The target is UPF0102 protein H5P28_12440 from Cerasicoccaceae.

Target sequence: MMLEKLGLRAPSDRAGRGRFGERKAAAFLRKKGYRVLVRNWRAGHDELDLVCQEGEVLVFVEVRTRDESALVGGFHSVTEEKKTRLRRACRAYLKQLRKHPAHTRFDIVELRLGQRGDFALYHHPNVSLFNQT

Starting nanobody, numbered sequentially rather than by an antibody scheme: QVQLVESGGGLVQAGGSLRLSCAASGATRPIDEWTWFRQAPGKEREFVAAVKTSSGSTTYLPSVKGRFTISRDNAKNTVYLQMSSLKPEDTAVYYCGGLIIDLSGNPSLHFYWGQGTQVTVSS

This is the structural model for those sequences.
């Protein structure tokens, strides 16, 4: 865990809270044995928060940072417009690879910010974005 | 509901000692990593010490290394900070932090803060 190096207070602004969430997600996934390949990858106006490798699986990760009191969480709060952009970004990343990965997966990491710096992180592996399963 | 409760703060003369404690209540799982932070008036909260409960591995802020000792009692789900050779610059509210990692089902990680305990070191 890298808490002693990352500072303790989530930034007050939205962009800073997003970066805080991404750093926590990356640290958590590394602790789980994932290799973080790319952060904040861009293709035009579409972006991917994290691209990771777990064994032979290429894992696309969307990081969502929300207040603990949010009414809707997880993947259900992602709009169809956002899902369309995520699909497009994932496909763009795959097209620029020299070697096609054997397996791909889409994950969500949800960071819920509580009072006084408390937070919870939930990892939702293998979320349906592209297909029926 | 997990709550962290600090105790052991107070007023002490420079060169003195205090022992802070922090116990977790309402936890269904043991704390995986304990931390101590402090915040002086008008300053940012700063890291003081951390300990991993499984290995006992510790990390310290350089300015307190050799004077402060973090320890834990896994059976009591409690962390301690033994503070010695205290200086006026150690005056701050001390907060414990606890990290719980749950790898069952969908993985999760929870970080909790205590409410803080005041330490005042008079010259």
């Amino acid at each position: 865990m890298m808490l002693e190096k990352l500072g303790l207070r989530a930034p007050s602004d939205r962009a800073g809270r997003g970066r805080f969430g991404e750093r926590k997600a990356a640290a958590f996934l590394r602790k789980k044995g994932y290799r973080v390949l790319v952060r904040n990858w861009r293709a035009g106006h579409d972006e991917l928060d994290l691209v990771c490798q777990e064994g032979e699986v290429l894992v696309f990760v969307e990081v969502r940072t929300r207040d603990e009191s949010a009414l809707v969480g997880g993947f259900h709060s992602v709009t169809e417009e956002k899902k369309t952009r995520l699909r497009r970004a994932c496909r763009a990343y795959l097209k620029q690879l020299r070697k096609h990965p054997a397996h791909t997966r889409f994950d969500i990491v949800e960071l819920r910010l509580g009072q006084r710096g408390d937070f919870a992180l939930y990892h939702h592996p293998n979320v349906s974005l592209f297909n029926q399963t | 509901q997990v709550q962290l409760v600090e105790s052991g703060g107070g007023l002490v003369q420079a060169g003195g000692s205090l022992r802070l404690s922090c116990a977790a209540s309402g936890a269904t799982r043991p704390i995986d990593e304990w931390t101590w932070f402090r915040q002086a008036p008008g300053k940012e909260r700063e890291f003081v010490a951390a300990v991993k409960t499984s290995s006992g591995s510790t990390t310290y802020l350089p300015s307190v290394k050799g004077r402060f000792t973090i320890s834990r009692d896994n059976a009591k789900n409690t962390v301690y900070l033994q503070m010695s050779s205290l200086k006026p610059e150690d005056t701050a509210v001390y907060y414990c932090g606890g990290l719980i990692i749950d790898l069952s089902g969908n993985p999760s990680l929870h970080f909790y803060w205590g409410q803080g305990t005041q330490v005042t070191v008079s010259s």

All structures and changes in binding described here are computed predictions, not laboratory measurements.

## Variant 1: N106S+F111S

In the binder's CDR3, N106 grazes target H123, while F111 packs against target L3 and F119 and forms a backbone hydrogen bond with the latter. Predicted affinity is far lower with the two serines, and the starting design remains the template. The variant cannot be placed reliably on the target. Loss of the phenyl ring is the likelier cause, though the mutations are not tested separately.

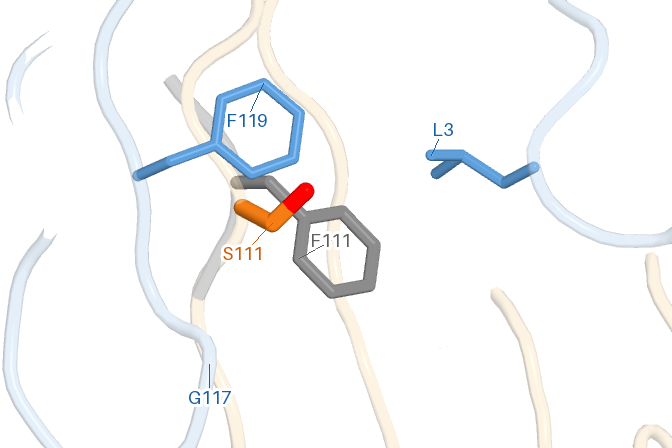
F111S, overlaid on the template's pose near target L3, G117 and F119, with the old side chain gray, the new one orange and target residues blue. Dashes in these pictures mark polar contacts in a single prediction; a bond that most other predictions lack is treated as absent in the text.

## Variant 2: D102N

D102, in CDR3, has no consistent contact with the target. Exchanging its carboxylate for an amide gives higher predicted affinity, and this variant becomes the template. N102 brushes target F28. Binder L99 gains contact with target L6, and binder W113 a backbone hydrogen bond to target R116, while contacts with target L3 and L8 are lost. A neutral group may be easier to accommodate beside an aromatic ring.

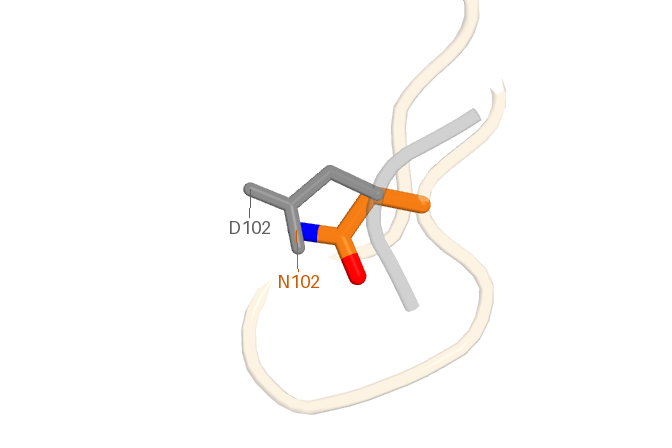
D102N, with no target residue close enough to be drawn.

## Variant 3: L103Y+Y112H

Within CDR3, L103 rests against target F28 and K32, and Y112 just reaches target D118. Predicted affinity is essentially unchanged, so the template is kept. H112 forms a hydrogen bond to target D118, but Y103 only skims target K31. A polar gain may offset the loss of packing.

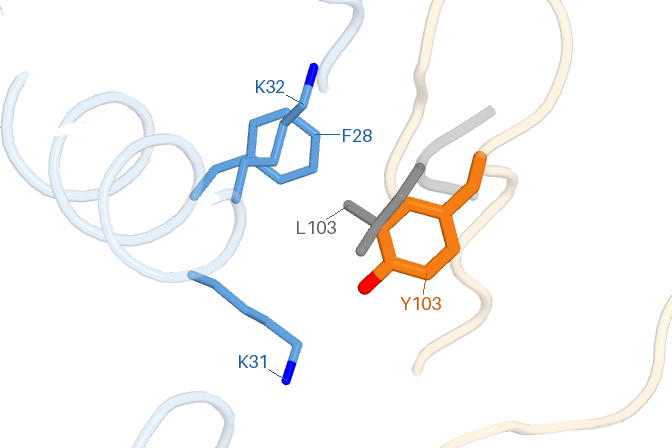
L103Y beside target F28, K31 and K32.

## Variant 4: T35V+H110W

T35 of CDR1 contacts target L3. H110 of CDR3 lies against target A120 and Y122 and hydrogen-bonds to the tyrosine. The pair lowers predicted affinity and is dropped. Both new side chains keep their packing partners, but W110 lacks the hydrogen bond. The bulky indole may suit this site less well than histidine, although T35V could also contribute.

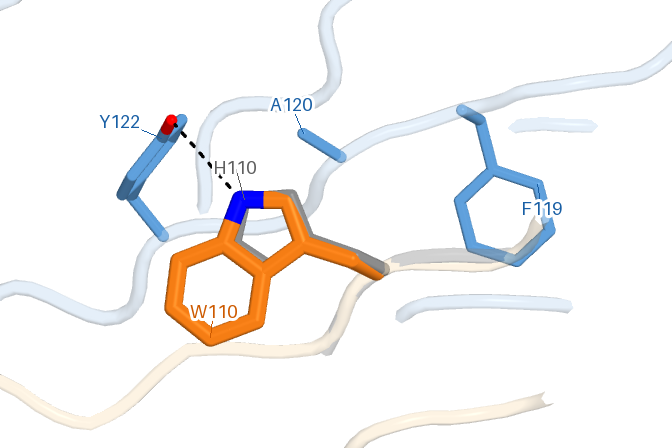
H110W with target F119, A120 and Y122.

## Variant 5: L99F+L109Y

Two CDR3 leucines become aromatic. L99 touches target L6, while L109 sits among target M1, F28 and F119 and pairs its backbone with target L121. Predicted affinity falls sharply, and the template stands. No dependable pose emerges, so crowding by one or both rings is only a plausible explanation.

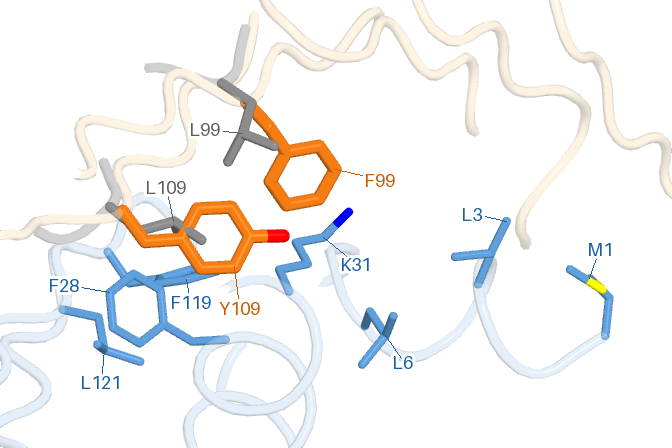
L99F+L109Y among target M1, L3, L6, F28, F119 and L121.

## Variant 6: H110I

This time H110, with its packing on target A120 and Y122 and its hydrogen bond to Y122, is changed alone. Isoleucine gives lower predicted affinity and is not retained. It keeps only the contact with target A120, and the salt bridge from binder E33 to target K31 also disappears. An aliphatic side chain seems a poor substitute for the flat, polar imidazole.

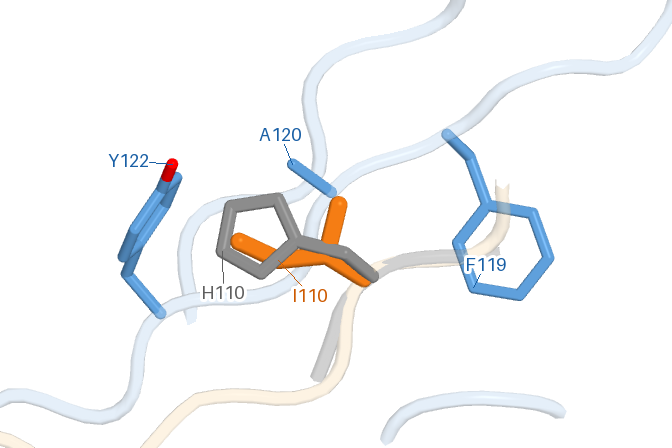
H110I near target F119, A120 and Y122.

## Variant 7: L99I+L109I

Here L99, against target L6, and L109, against target M1, F28 and F119, are replaced by their isomer. Predicted affinity is much lower, leaving the template as it is. There is no trustworthy pose to inspect. Isoleucine preserves size and hydrophobicity but branches next to the backbone, which suggests that shape matters at one or both positions.

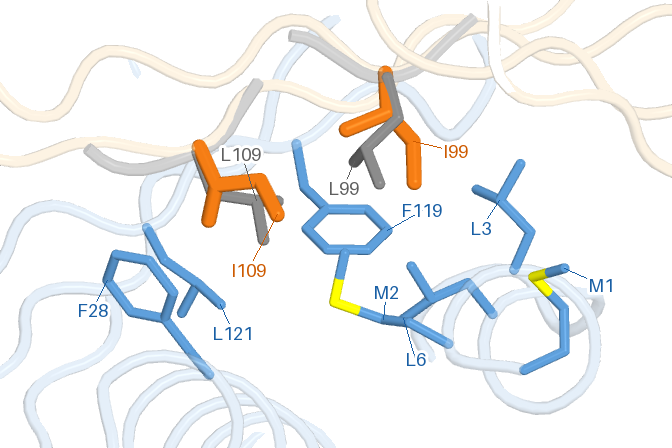
L99I+L109I among target M1, M2, L3, L6, F28, F119 and L121.

## Variant 8: I101G

I101 of CDR3 leans on target K31. With the side chain removed, predicted affinity is far lower, and the mutation is discarded. The complex no longer has a well-defined arrangement. Glycine offers nothing to the hydrocarbon part of the lysine and makes a loop more flexible, and either effect could be responsible.

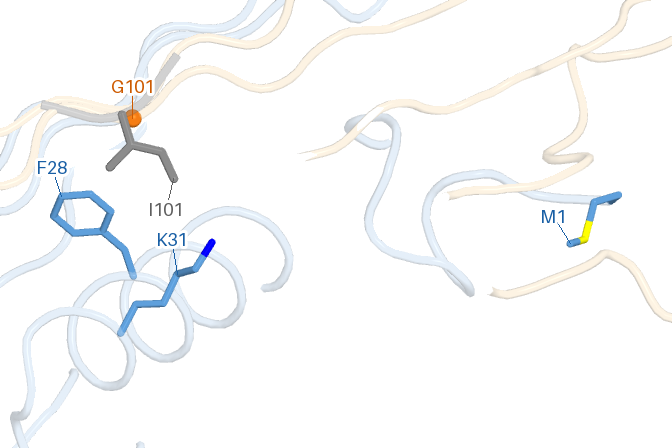
I101G with target M1, F28 and K31.

## Variant 9: T53S+S108A

T53 in CDR2 makes no lasting contact, whereas S108 in CDR3 lies against target Y122. This variant has far higher predicted affinity and becomes the template, adding both mutations to D102N.

S53 still has no steady partner, but A108 packs against target F28 and forms a backbone hydrogen bond with target L121. Binder A50 and K52 now meet target M1, and binder N106 meets target Y122, while binder I101 and P107 give up contacts with the target's helical residues. A small nonpolar residue at 108 may help CDR3 settle along the target strand, though an indirect contribution from T53S cannot be excluded.

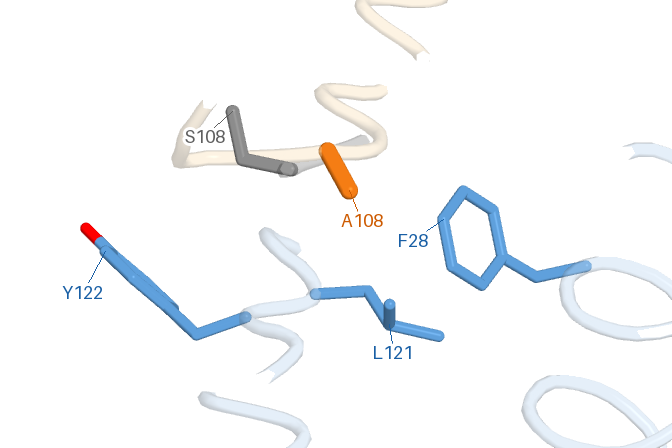
S108A beside target F28, L121 and Y122.

## Variant 10: H110F

In the new template, H110 packs only against target A120. Predicted affinity is lower with phenylalanine, so histidine stays. F110 reaches both A120 and Y122 of the target, but binder N106 and P107 lose their hold on that tyrosine. Since this template already lacks the histidine's hydrogen bond, that bond cannot fully explain the preference at 110. Compact size or polarity may matter more.

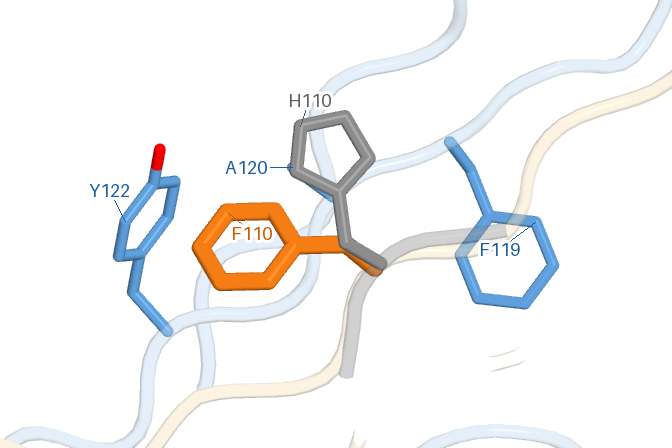
H110F with target F119, A120 and Y122.

## Variant 11: W34F+L103E

W34 of CDR1 makes glancing contact with target L3, and L103 of CDR3 packs against target F28. Together the mutations lower predicted affinity greatly, and neither is kept. F34 retains the light touch, whereas E103 has no stable partner. Trading a nonpolar contact for a charge is a likely cost, but the smaller ring at 34 might also disturb the nanobody's own packing.

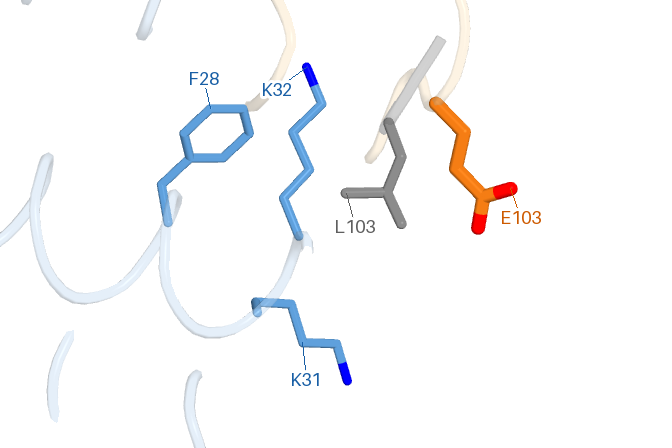
L103E near target F28, K31 and K32.

## Variant 12: P107L

P107, in CDR3, rests on target Y122. Much lower predicted affinity follows, and the template keeps its proline. L107 still touches target Y122, but neighboring binder N106 loses that contact and alters its hydrogen bonding to target H123. These changes hardly explain so large an effect; proline's ring may be needed to shape the loop.

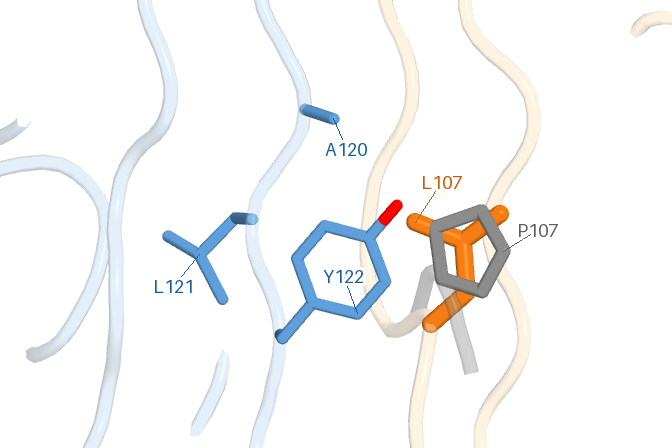
P107L beside target A120, L121 and Y122.

## Variant 13: K52A+L103P

K52 of CDR2 packs against target M1 and lies near the like charge of target K31, while L103 of CDR3 contacts target F28. Predicted affinity is lower, and the variant is set aside. A52 scarcely reaches target M1, and P103 leaves target F28 for a faint contact with K32. Lost packing at either site may outweigh any relief of charge repulsion.

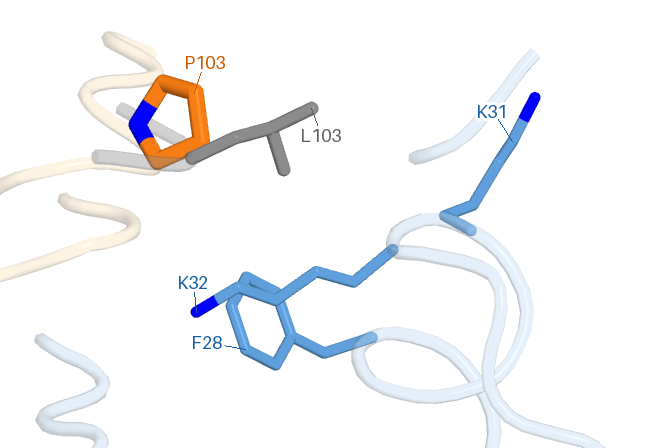
L103P with target F28, K31 and K32.

## Variant 14: L99V

L99 of CDR3 now nestles against target M2, L3 and L6. Shortening it makes predicted affinity far lower, and valine is not adopted. V99 reaches only target L3, and binder A50 and N106 lose contacts too. In this pose, a nonpolar residue at 99 seems to need leucine's reach to span the patch.

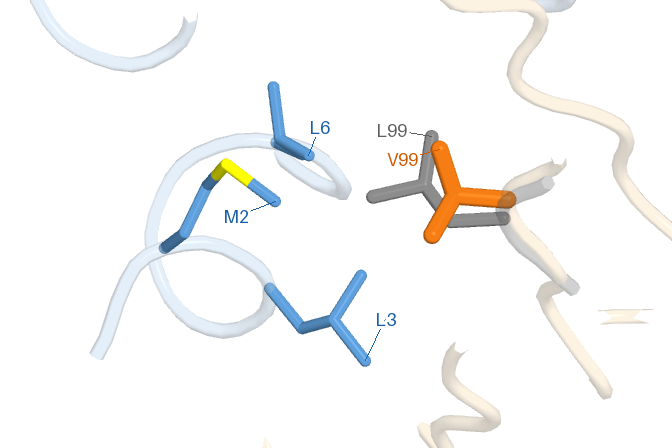
L99V beside target M2, L3 and L6.

## Variant 15: F111L

F111 of CDR3 contacts target L3, G7 and F119 and pairs with the backbone of F119. The leucine variant has lower predicted affinity and does not replace the template. L111 preserves both interactions with target F119 but exchanges L3 and G7 for L6, and contacts around binder N106 and P107 rearrange. Hydrophobicity alone appears insufficient to reproduce the ring's fit.

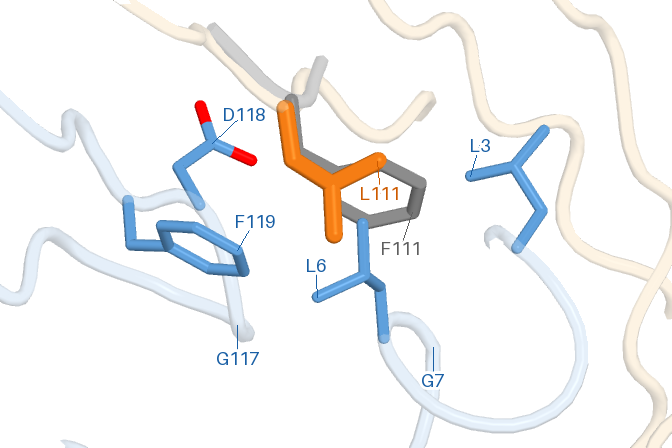
F111L among target L3, L6, G7 and F119.

## Variant 16: K52Q

K52 of CDR2, against target M1 and close to target K31, is replaced by a neutral amide. Predicted affinity is lower, so lysine remains. Q52 loses the packing on target M1 and merely brushes K31. As with alanine at this position, the lost contact with methionine may count for more than removing a nearby like charge.

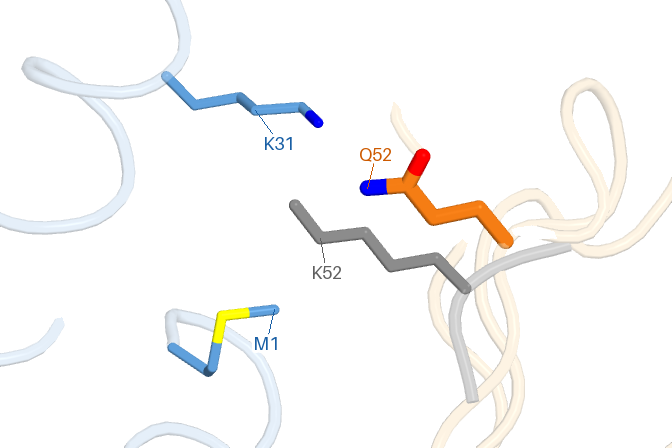
K52Q with target M1 and K31.

## Variant 17: S57Y+F111V

S57 of CDR2 lightly touches target M1, and F111 of CDR3 packs against target L3, G7 and F119. Predicted affinity stays about level, and the template is retained. Y57 packs against target M1, as does binder T59. V111 loses target G7 but keeps L3, F119 and the backbone hydrogen bond. Either valine is tolerated or the added CDR2 packing compensates for it.

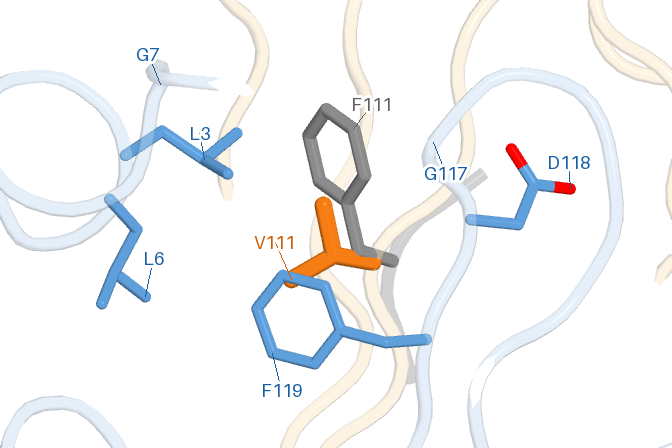
F111V among target L3, L6, G7 and F119.

## Variant 18: L99D

A carboxylate replaces the CDR3 leucine that contacts target M2, L3 and L6. Predicted affinity is higher, and the variant becomes the template.

The pose shifts, and D99 packs against target K24 and forms a salt bridge with it. Binder D32 now pairs with target K31, and binder E33 with target R23 and K24, while binder A50 and K52 release target M1. The gain probably comes from bringing several acidic residues against a basic helix. This would explain why aspartate is accepted where valine, which shortens the side chain without supplying a charge, is not.

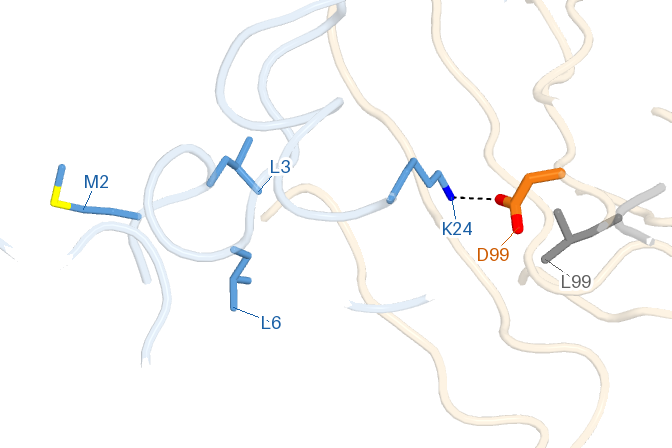
L99D with target M2, L3, L6 and K24.

## What the target asks of a binder

The best design carries T53S+L99D+D102N+S108A. Its interface is modelled with confidence, and its predicted affinity is far higher than that of the starting nanobody.

Final sequence: QVQLVESGGGLVQAGGSLRLSCAASGATRPIDEWTWFRQAPGKEREFVAAVKSSSGSTTYLPSVKGRFTISRDNAKNTVYLQMSSLKPEDTAVYYCGGDIINLSGNPALHFYWGQGTQVTVSS

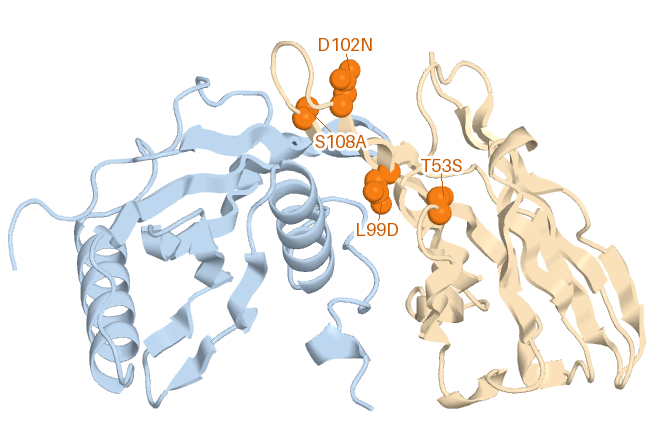
The final complex, with the target pale blue, the binder pale orange and side chains that differ from the start as orange spheres.

The predictions favor a CDR3 that runs along the target strand, with binder L109 and F111 hydrogen-bonded to the backbones of target L121 and F119. Their nonpolar side chains also cover target F20, K24 and F28. Binder I101 and L103 extend this packing to target K31 and K32, and framework residues F37, F47 and W113 add aromatic contacts near the target's N-terminus.

Alongside that surface, the predictions favor acidic residues at binder positions 32, 33 and 99, facing target R23, K24 and K31. They also prefer neutral asparagine at binder position 102, proline at 107, histidine at 110, and alanine at 108 in combination with serine at 53.

The changes to avoid, all judged before the pose shifts, are glycine at 101, valine at 99, leucine at 107 or 111, glutamine at 52, and large hydrophobic residues at 110. Aromatic or beta-branched pairs at 99 and 109 are also disfavored, as are double mutants with serine at 111 or glutamate or proline at 103. Conservative substitutions are therefore no guarantee of retained predicted affinity: this target appears to reward closely fitted nonpolar shapes and negative charge placed opposite its basic helix.